Biochemist: The starting design is a 71-residue minibinder against a STAS domain-containing protein from Streptomyces.

Target sequence: MNIITTLDGPTARISPRGEIDFDALPPLRAAADALPPQVTDVQWDLSHTPFMDIAGLHLLFGPGSGPRHRTTVTGLRDQPLWLLLTAADVNPAVFDLARLLPDVPPARFRPAAA

Starting design: SEKYIKAVSKYINNRLLEGFKEGLTFSELKELVKKILAEKLPGVSKARIKAFEKRFTDDIAFLYPEDKKNQ

Co-folded model of the target and the binder:
Amino acid sequence: MNIITTLDGPTARISPRGEIDFDALPPLRAAADALPPQVTDVQWDLSHTPFMDIAGLHLLFGPGSGPRHRTTVTGLRDQPLWLLLTAADVNPAVFDLARLLPDVPPARFRPAAA
Amino acid sequence: SEKYIKAVSKYINNRLLEGFKEGLTFSELKELVKKILAEKLPGVSKARIKAFEKRFTDDIAFLYPEDKKNQ
Repeated sequence: MNIITTLDGPTARISPRGEIDFDALPPLRAAADALPPQVTDVQWDLSHTPFMDIAGLHLLFGPGSGPRHRTTVTGLRDQPLWLLLTAADVNPAVFDLARLLPDVPPARFRPAAA
Repeated sequence: SEKYIKAVSKYINNRLLEGFKEGLTFSELKELVKKILAEKLPGVSKARIKAFEKRFTDDIAFLYPEDKKNQ
């Protein structure tokens, strides 16, 4: 998996290219863990990620994502968006989308039912 | 092959999400994982099957609120 990390002051943008499956989690977690200590905001750019496994939610909401960083997501494709909406419906206390998705795409992002 | 195993993992992921949407219980989803693994990966070692079962069980537990895990 190709992972591009861009730093801009306190913000890191992590841009995976490909599917976030179980095998992708170790290198993606390592990319987040390797960020310099001045980074306080992590933005996951999922514009090149057509699929995310349930296990991928650990990157966004798990213990390793919470203590040091404000985590946001951009560029959600249809399937990862559906995963997040489903998780928030089942367990909204853990999967708080308002903080994760401050820039939720407008209505044209929902072109068809899954 | 590893490509086939990855395809089965994606299939299980989608079936679990469908089950969440349909209101299947924590126990029903765990049984669904066991059933699919037995059906789709019959030649995979017992140890590897158990590792998959634990992995997906942990994912299901992460998704479910505590009050729904007993159903």

How does it sit?

Structural biologist: All structures and effects here are computed, with none measured experimentally. The binder uses helices 1 and 3. Its L16, L17, F20, F62 and L63 cover a largely hydrophobic target surface that includes I54, L57, W82, V90 and F95. Its K6 and K10 form salt bridges with the target's acidic residues.

Biochemist: Binder L16 and F20, in helix 1, lie against target I54 and V90, respectively. What does L16->E + F20->L do?

Structural biologist: Predicted binding is about the same, so the starting design stays. E16 still meets target I54, and L20 touches T86 and V90. Glutamate's methylene groups may stand in for part of the leucine.

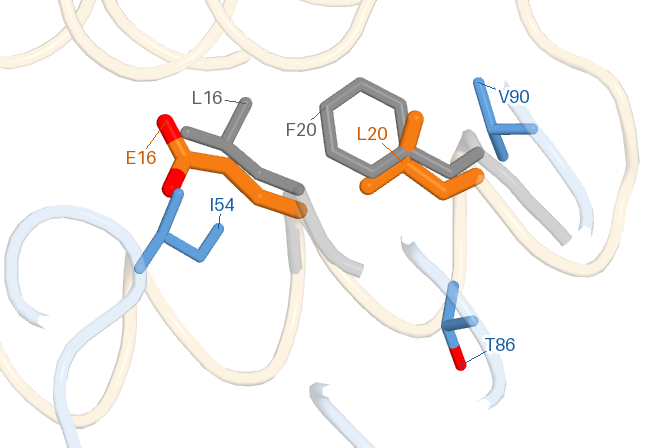
L16->E + F20->L near target I54, T86 and V90, with old side chains gray, new ones orange and target residues blue. Dashes in these pictures mark polar contacts in a single prediction; only those that persist from model to model count as bonds in the text.

Biochemist: In helix 3, binder L63 touches target I54 and F95, with a backbone hydrogen bond to N91. What about L63->W?

Structural biologist: It is predicted to impair binding. Tryptophan keeps those contacts and reaches target L57, L83, T86, A87 and V90, while binder L17 loses target W82. The bulky ring may disturb the neighboring fit despite touching more residues.

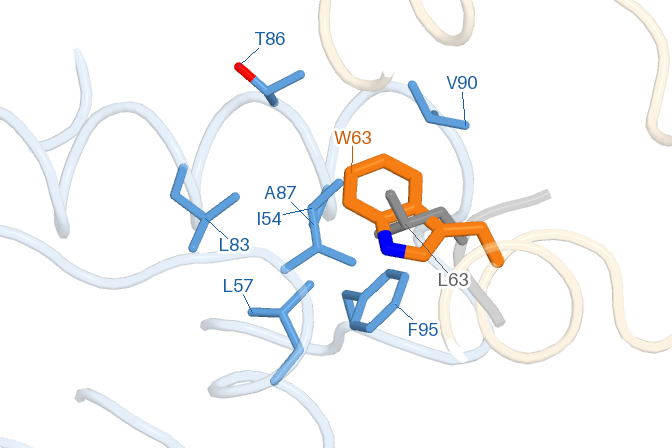
L63->W among target I54, L57, L83, T86, A87, V90 and F95.

Biochemist: And L63->K, at the same spot?

Structural biologist: This mutant is predicted to impair binding severely, and it has no reliable placement on the target. Burying a charge among hydrophobic side chains is probably costly.

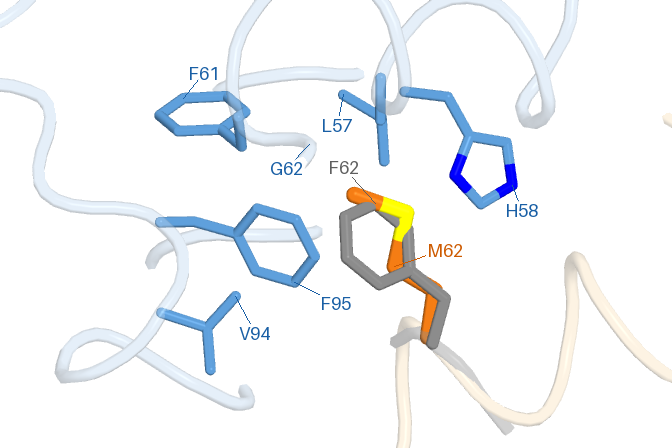
F62->M near target L57, H58, F61, V94 and F95.

Biochemist: Leaving the lysine aside for a moment, consider E18->D + F62->M. Binder E18, in helix 1, grazes target W82, while F62, in helix 3, meets target L57, H58, F61, V94 and F95.

Structural biologist: The pair makes little difference to predicted binding and is not kept. D18 has no lasting contact, and M62 retains target L57, H58 and F95. Methionine seems to supply enough nonpolar surface there.

Biochemist: Returning to L63->K, which replaces the leucine beside target I54 and F95, where does that leave the design?

Structural biologist: With so large a predicted loss, leucine stays. The lysine's contacts cannot be read with confidence, so the cost of stripping water from its charge remains an inference.

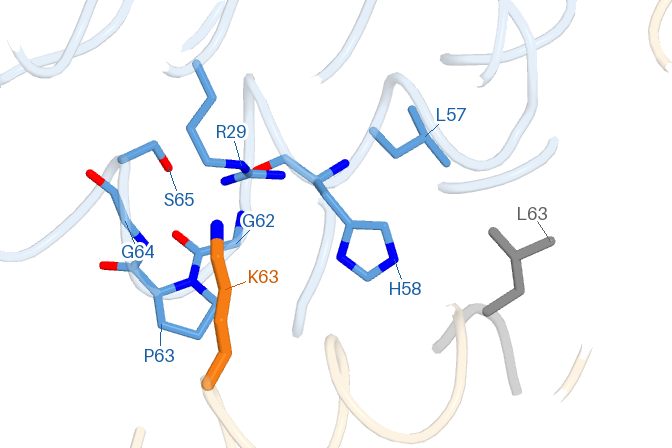
L63->K laid onto the earlier design's pose, with target residues including R29, L57 and H58.

Biochemist: Binder P65, in the loop after helix 3, rests against target N91. How does P65->Q fare?

Structural biologist: Binding is predicted to hold level, and proline stays. Glutamine touches target V94 instead, apparently an even trade.

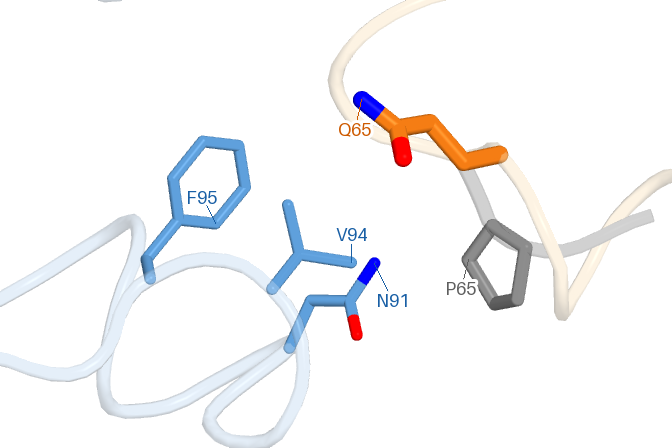
P65->Q near target N91, V94 and F95, with the old binder laid onto the new pose.

Biochemist: Farther along that loop, binder K68 has no regular partner on the target. What about K68->F?

Structural biologist: No real change in binding is predicted. Phenylalanine finds no partner either, probably because it sits too far away, and it is dropped.

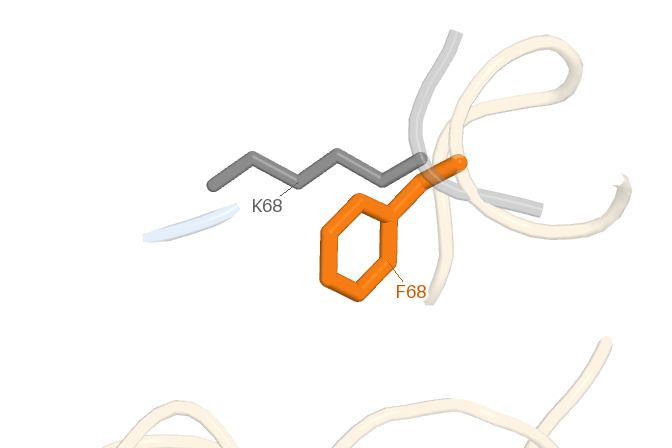
K68->F, with no target residue close enough to draw.

Biochemist: What if P65->N replaces the proline next to target N91?

Structural biologist: That is predicted to be neutral for binding, so it is set aside. Like glutamine, asparagine meets target V94, suggesting that this loop does not depend on proline's rigidity.

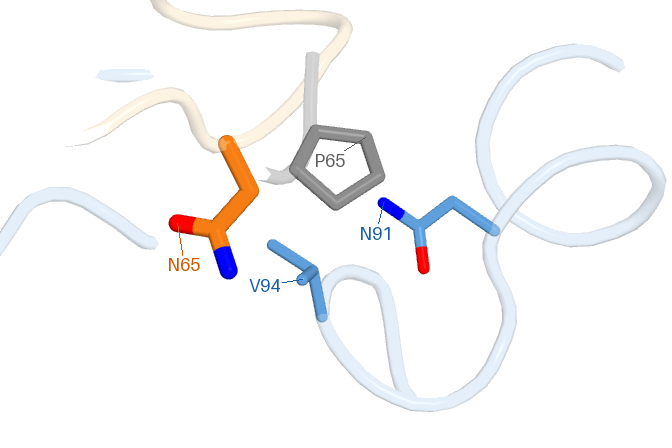
P65->N near target N91 and V94, with the old binder laid onto the new pose.

Biochemist: Binder L17, in helix 1, nestles against target I54, W82, L83 and T86. What happens with L17->I?

Structural biologist: Predicted binding hardly moves, and leucine remains. Isoleucine touches the same residues, so the site appears to accept either branching pattern.

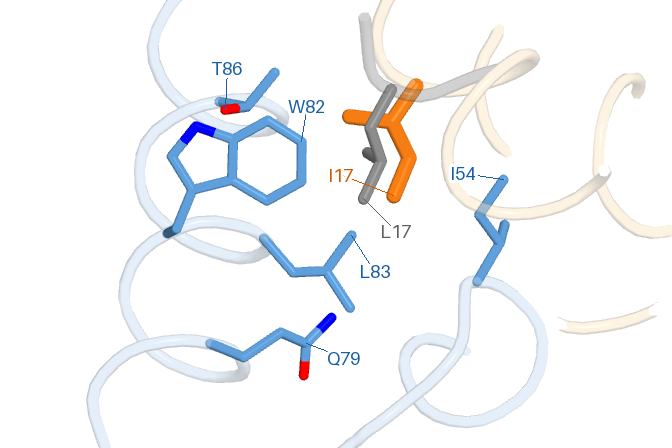
L17->I among target I54, Q79, W82, L83 and T86.

Biochemist: Binder F62 and L63 together cover the target patch around I54, L57 and F95. What about F62->Y + L63->Y?

Structural biologist: The double mutant is predicted to impair binding and is discarded. Its pose is uncertain. A rigid ring at 63 might fit poorly, as suspected for tryptophan, but this pair cannot separate the two substitutions.

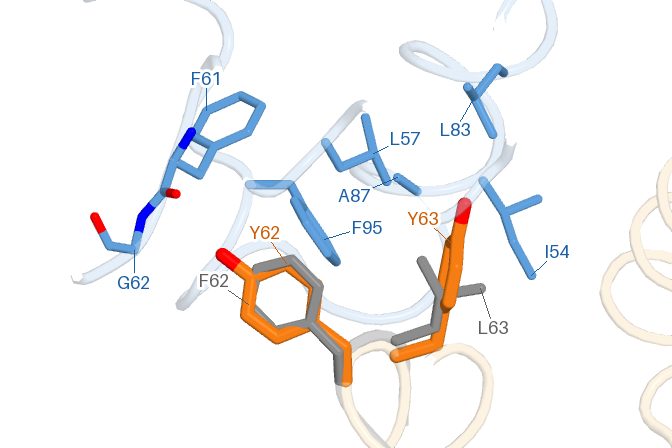
F62->Y + L63->Y near target I54, L57, F61, L83, A87 and F95.

Biochemist: And L63->M, replacing the leucine against target I54 and F95?

Structural biologist: It is predicted to improve binding greatly, giving the best design so far. Methionine keeps target I54 and F95 and adds T86 and A87, though the backbone hydrogen bond to N91 goes. Elsewhere, binder N14 gains a hydrogen bond to target Q79. An unbranched, flexible, nonpolar chain probably follows this pocket's shape better than leucine or a ring.

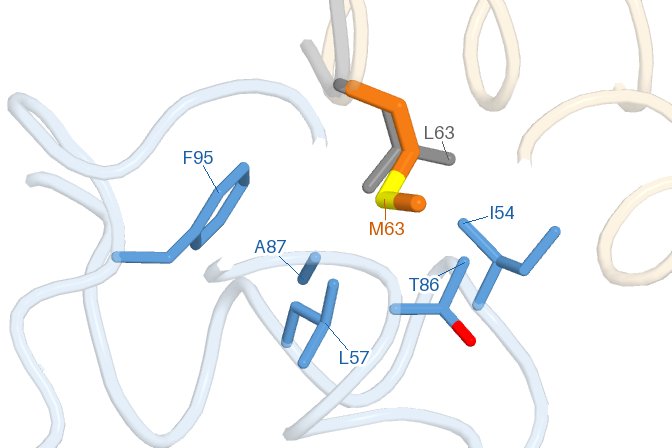
L63->M among target I54, L57, T86, A87 and F95.

Biochemist: With that methionine now between target I54, T86, A87 and F95, what does M63->H do?

Structural biologist: Histidine is predicted to impair binding sharply, so methionine stays. No dependable pose emerges, but a stiff, polar ring plausibly suits this pocket poorly.

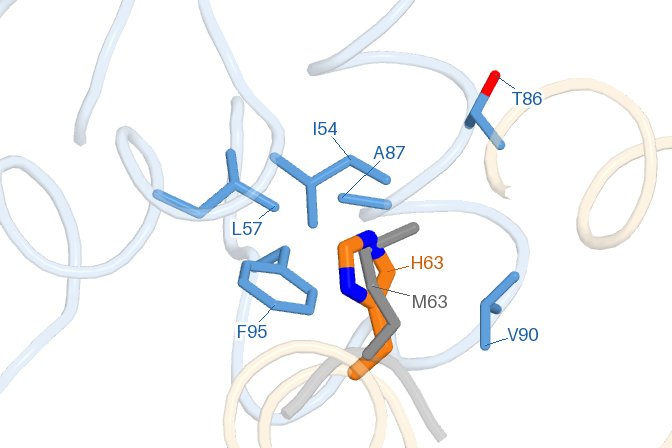
M63->H near target I54, L57, T86, A87, V90 and F95.

Biochemist: In the M63 design, binder F62 contacts target L57, H58 and F95. What about F62->Y alone?

Structural biologist: This substitution is predicted to improve binding and is carried forward. Tyrosine touches the same residues, so the contacts do not explain the gain. The result does suggest that Y63 was the trouble in the double tyrosine mutant.

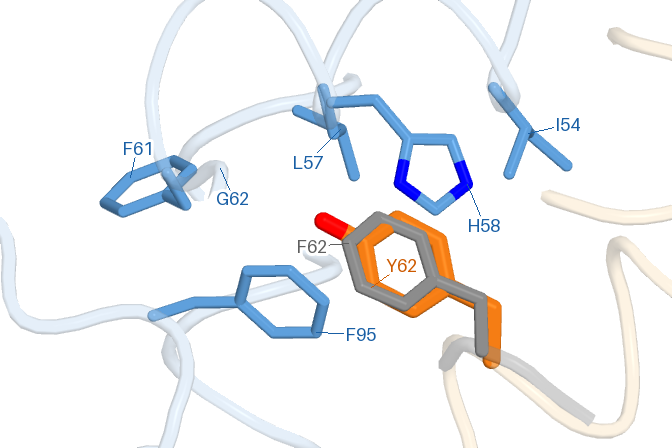
F62->Y near target I54, L57, H58, F61 and F95.

Biochemist: In helix 1, binder K10 forms a salt bridge with target E19 and touches F51, while binder N14 hydrogen-bonds to target Q79 and touches W82. How does K10->R + N14->E compare?

Structural biologist: Together they are predicted to impair binding, and neither is kept. Arginine preserves the salt bridge and the F51 contact, but E14 loses target Q79 and only brushes W82. That points toward position 14, without isolating it.

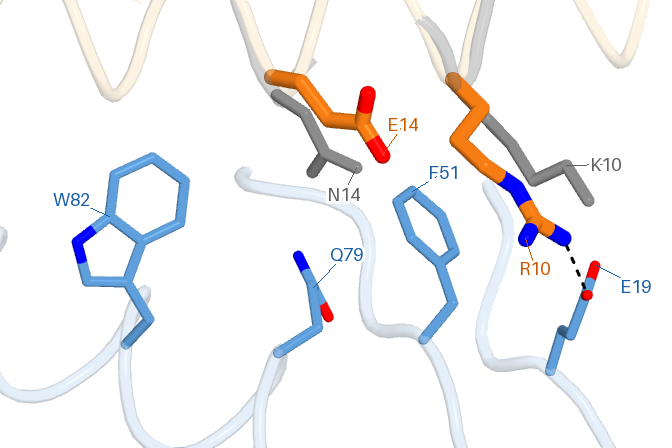
K10->R + N14->E near target E19, F51, Q79 and W82.

Biochemist: Binder N13, in helix 1, touches target F51, D53 and I54 and hydrogen-bonds to the I54 backbone. Binder M63 occupies its pocket by target F95. What about N13->Y + M63->E?

Structural biologist: This mutant is predicted to impair binding heavily and is dropped. Its placement is unreliable. Losing asparagine's hydrogen bond, burying glutamate's charge, or both could be responsible.

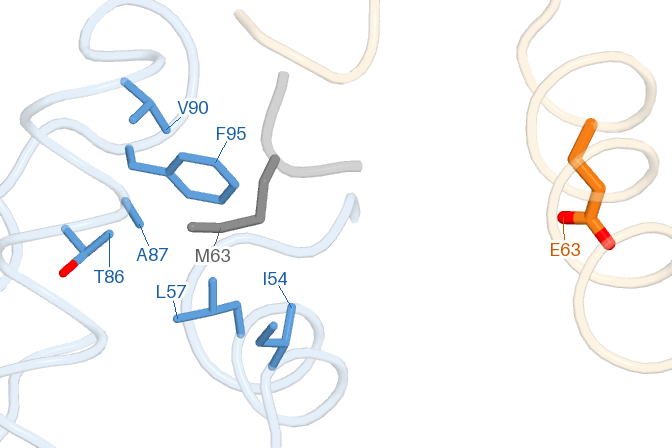
M63->E laid onto the earlier design's pose, near target I54, L57, T86, A87, V90 and F95.

Biochemist: Binder K21, in helix 1, leans on target T86, and binder Y64, in the loop, on target V90. What comes of K21->E + Y64->L?

Structural biologist: The pair is predicted to improve binding, and both join Y62 and M63 in the best design so far. E21 lies against target W82 and hydrogen-bonds to it, while L64 only skims V90 and N91. Binder M63 also gains a backbone hydrogen bond to target N91. A carboxylate is a good acceptor for tryptophan's NH, which may help, but neither substitution can take sole credit.

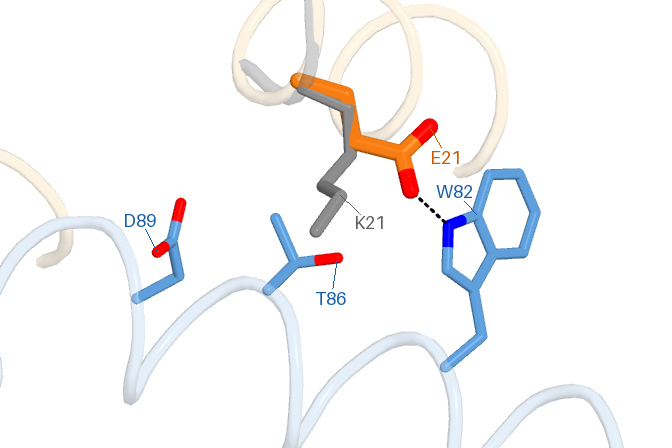
K21->E near target W82, T86 and D89.

Biochemist: In helix 3, binder R55 touches target F22, and M63 holds its pocket and that bond to N91. What about R55->Y + M63->N?

Structural biologist: They are predicted to impair binding greatly, so neither stays. No trustworthy pose results. A short, polar asparagine probably cannot replace methionine's packing, though the change at 55 may contribute.

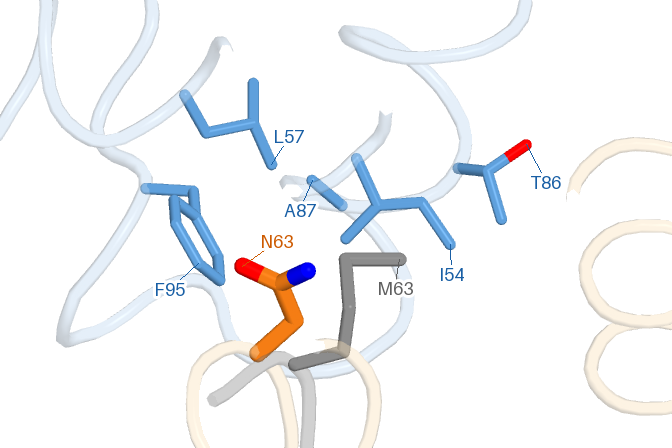
M63->N laid onto the earlier design's pose, near target I54, L57, T86, A87 and F95.

Biochemist: Binder K6, in helix 1, now has a salt bridge with target D23. What does K6->R do?

Structural biologist: Predicted binding is essentially unchanged, and lysine stays. Arginine makes only glancing contact with target D21 and D23, suggesting that this salt bridge contributes little.

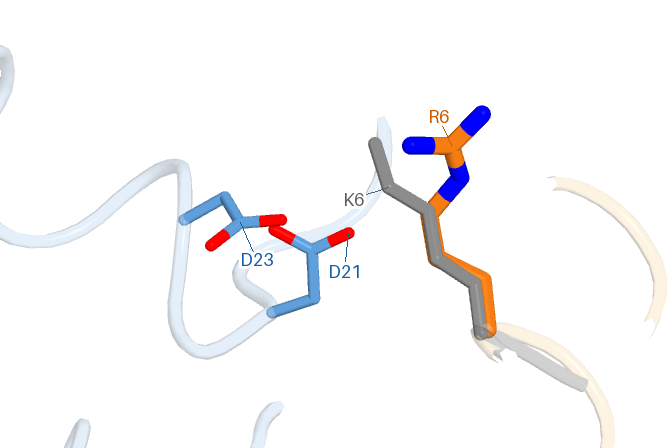
K6->R near target D21 and D23.

Biochemist: Binder A47, in helix 3, makes no consistent target contact. And A47->E?

Structural biologist: It leaves predicted binding much as it is and is not adopted. Glutamate also stays clear of the target, which likely explains why.

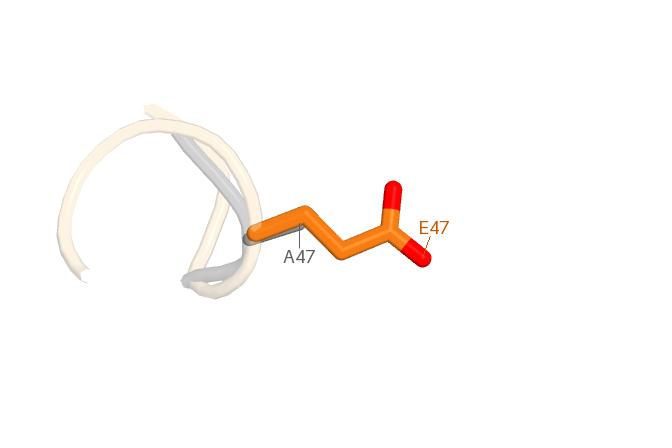
A47->E, with no target residue close enough to draw.

Biochemist: Binder Y62 lies against target L57, H58 and F95. What about Y62->G?

Structural biologist: Glycine is predicted to impair binding severely, so tyrosine remains. The mutant cannot be placed with confidence. Removing the side chain presumably uncovers that patch and may loosen helix 3.

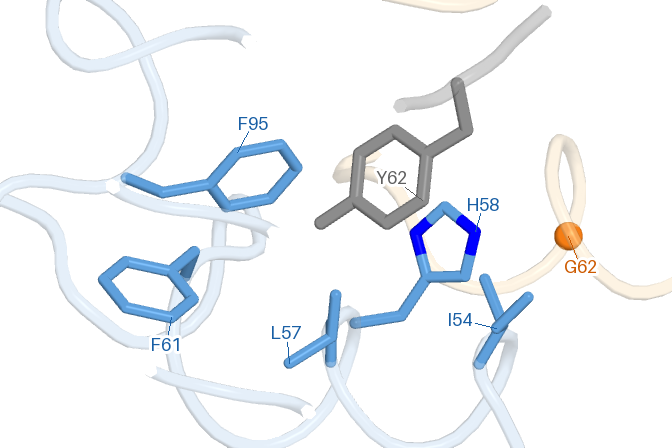
Y62->G laid onto the earlier design's pose, near target I54, L57, H58, F61 and F95.

Biochemist: Which design ranks highest overall?

Structural biologist: The one carrying K21->E + F62->Y + L63->M + Y64->L. Its predicted binding is far better than the start's, and its interface is modelled with confidence.

Final design: SEKYIKAVSKYINNRLLEGFEEGLTFSELKELVKKILAEKLPGVSKARIKAFEKRFTDDIAYMLPEDKKNQ

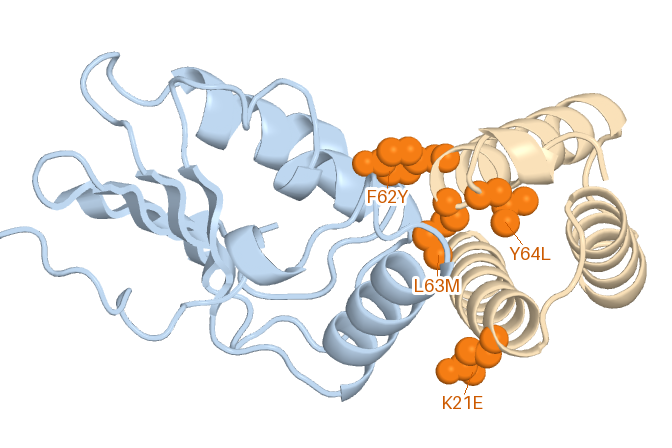
The whole final complex, with the target pale blue, the binder pale orange and side chains that differ from the start as orange spheres.

Biochemist: What does this target want from a binder?

Structural biologist: The predictions favor well-fitted packing from binder positions 62 and 63. At 63, flexible, nonpolar methionine does best against target I54, T86, A87 and F95, with leucine next. At 62, they favor a sizable side chain over target L57, H58 and F95: tyrosine beats phenylalanine, and methionine appears tolerable.

Along helix 1, the favored design has a branched hydrophobic residue at 17 and polar partners around it: binder K10 with target E19, N13 with the I54 backbone, N14 with Q79, and E21 with W82. The evidence for those polar positions comes only from paired substitutions. The changes at binder 6, 16, 18, 20, 47, 65 and 68 matter little. Above all, the predictions argue against charged, polar or bulky aromatic residues at 63, and against removing the side chain at 62.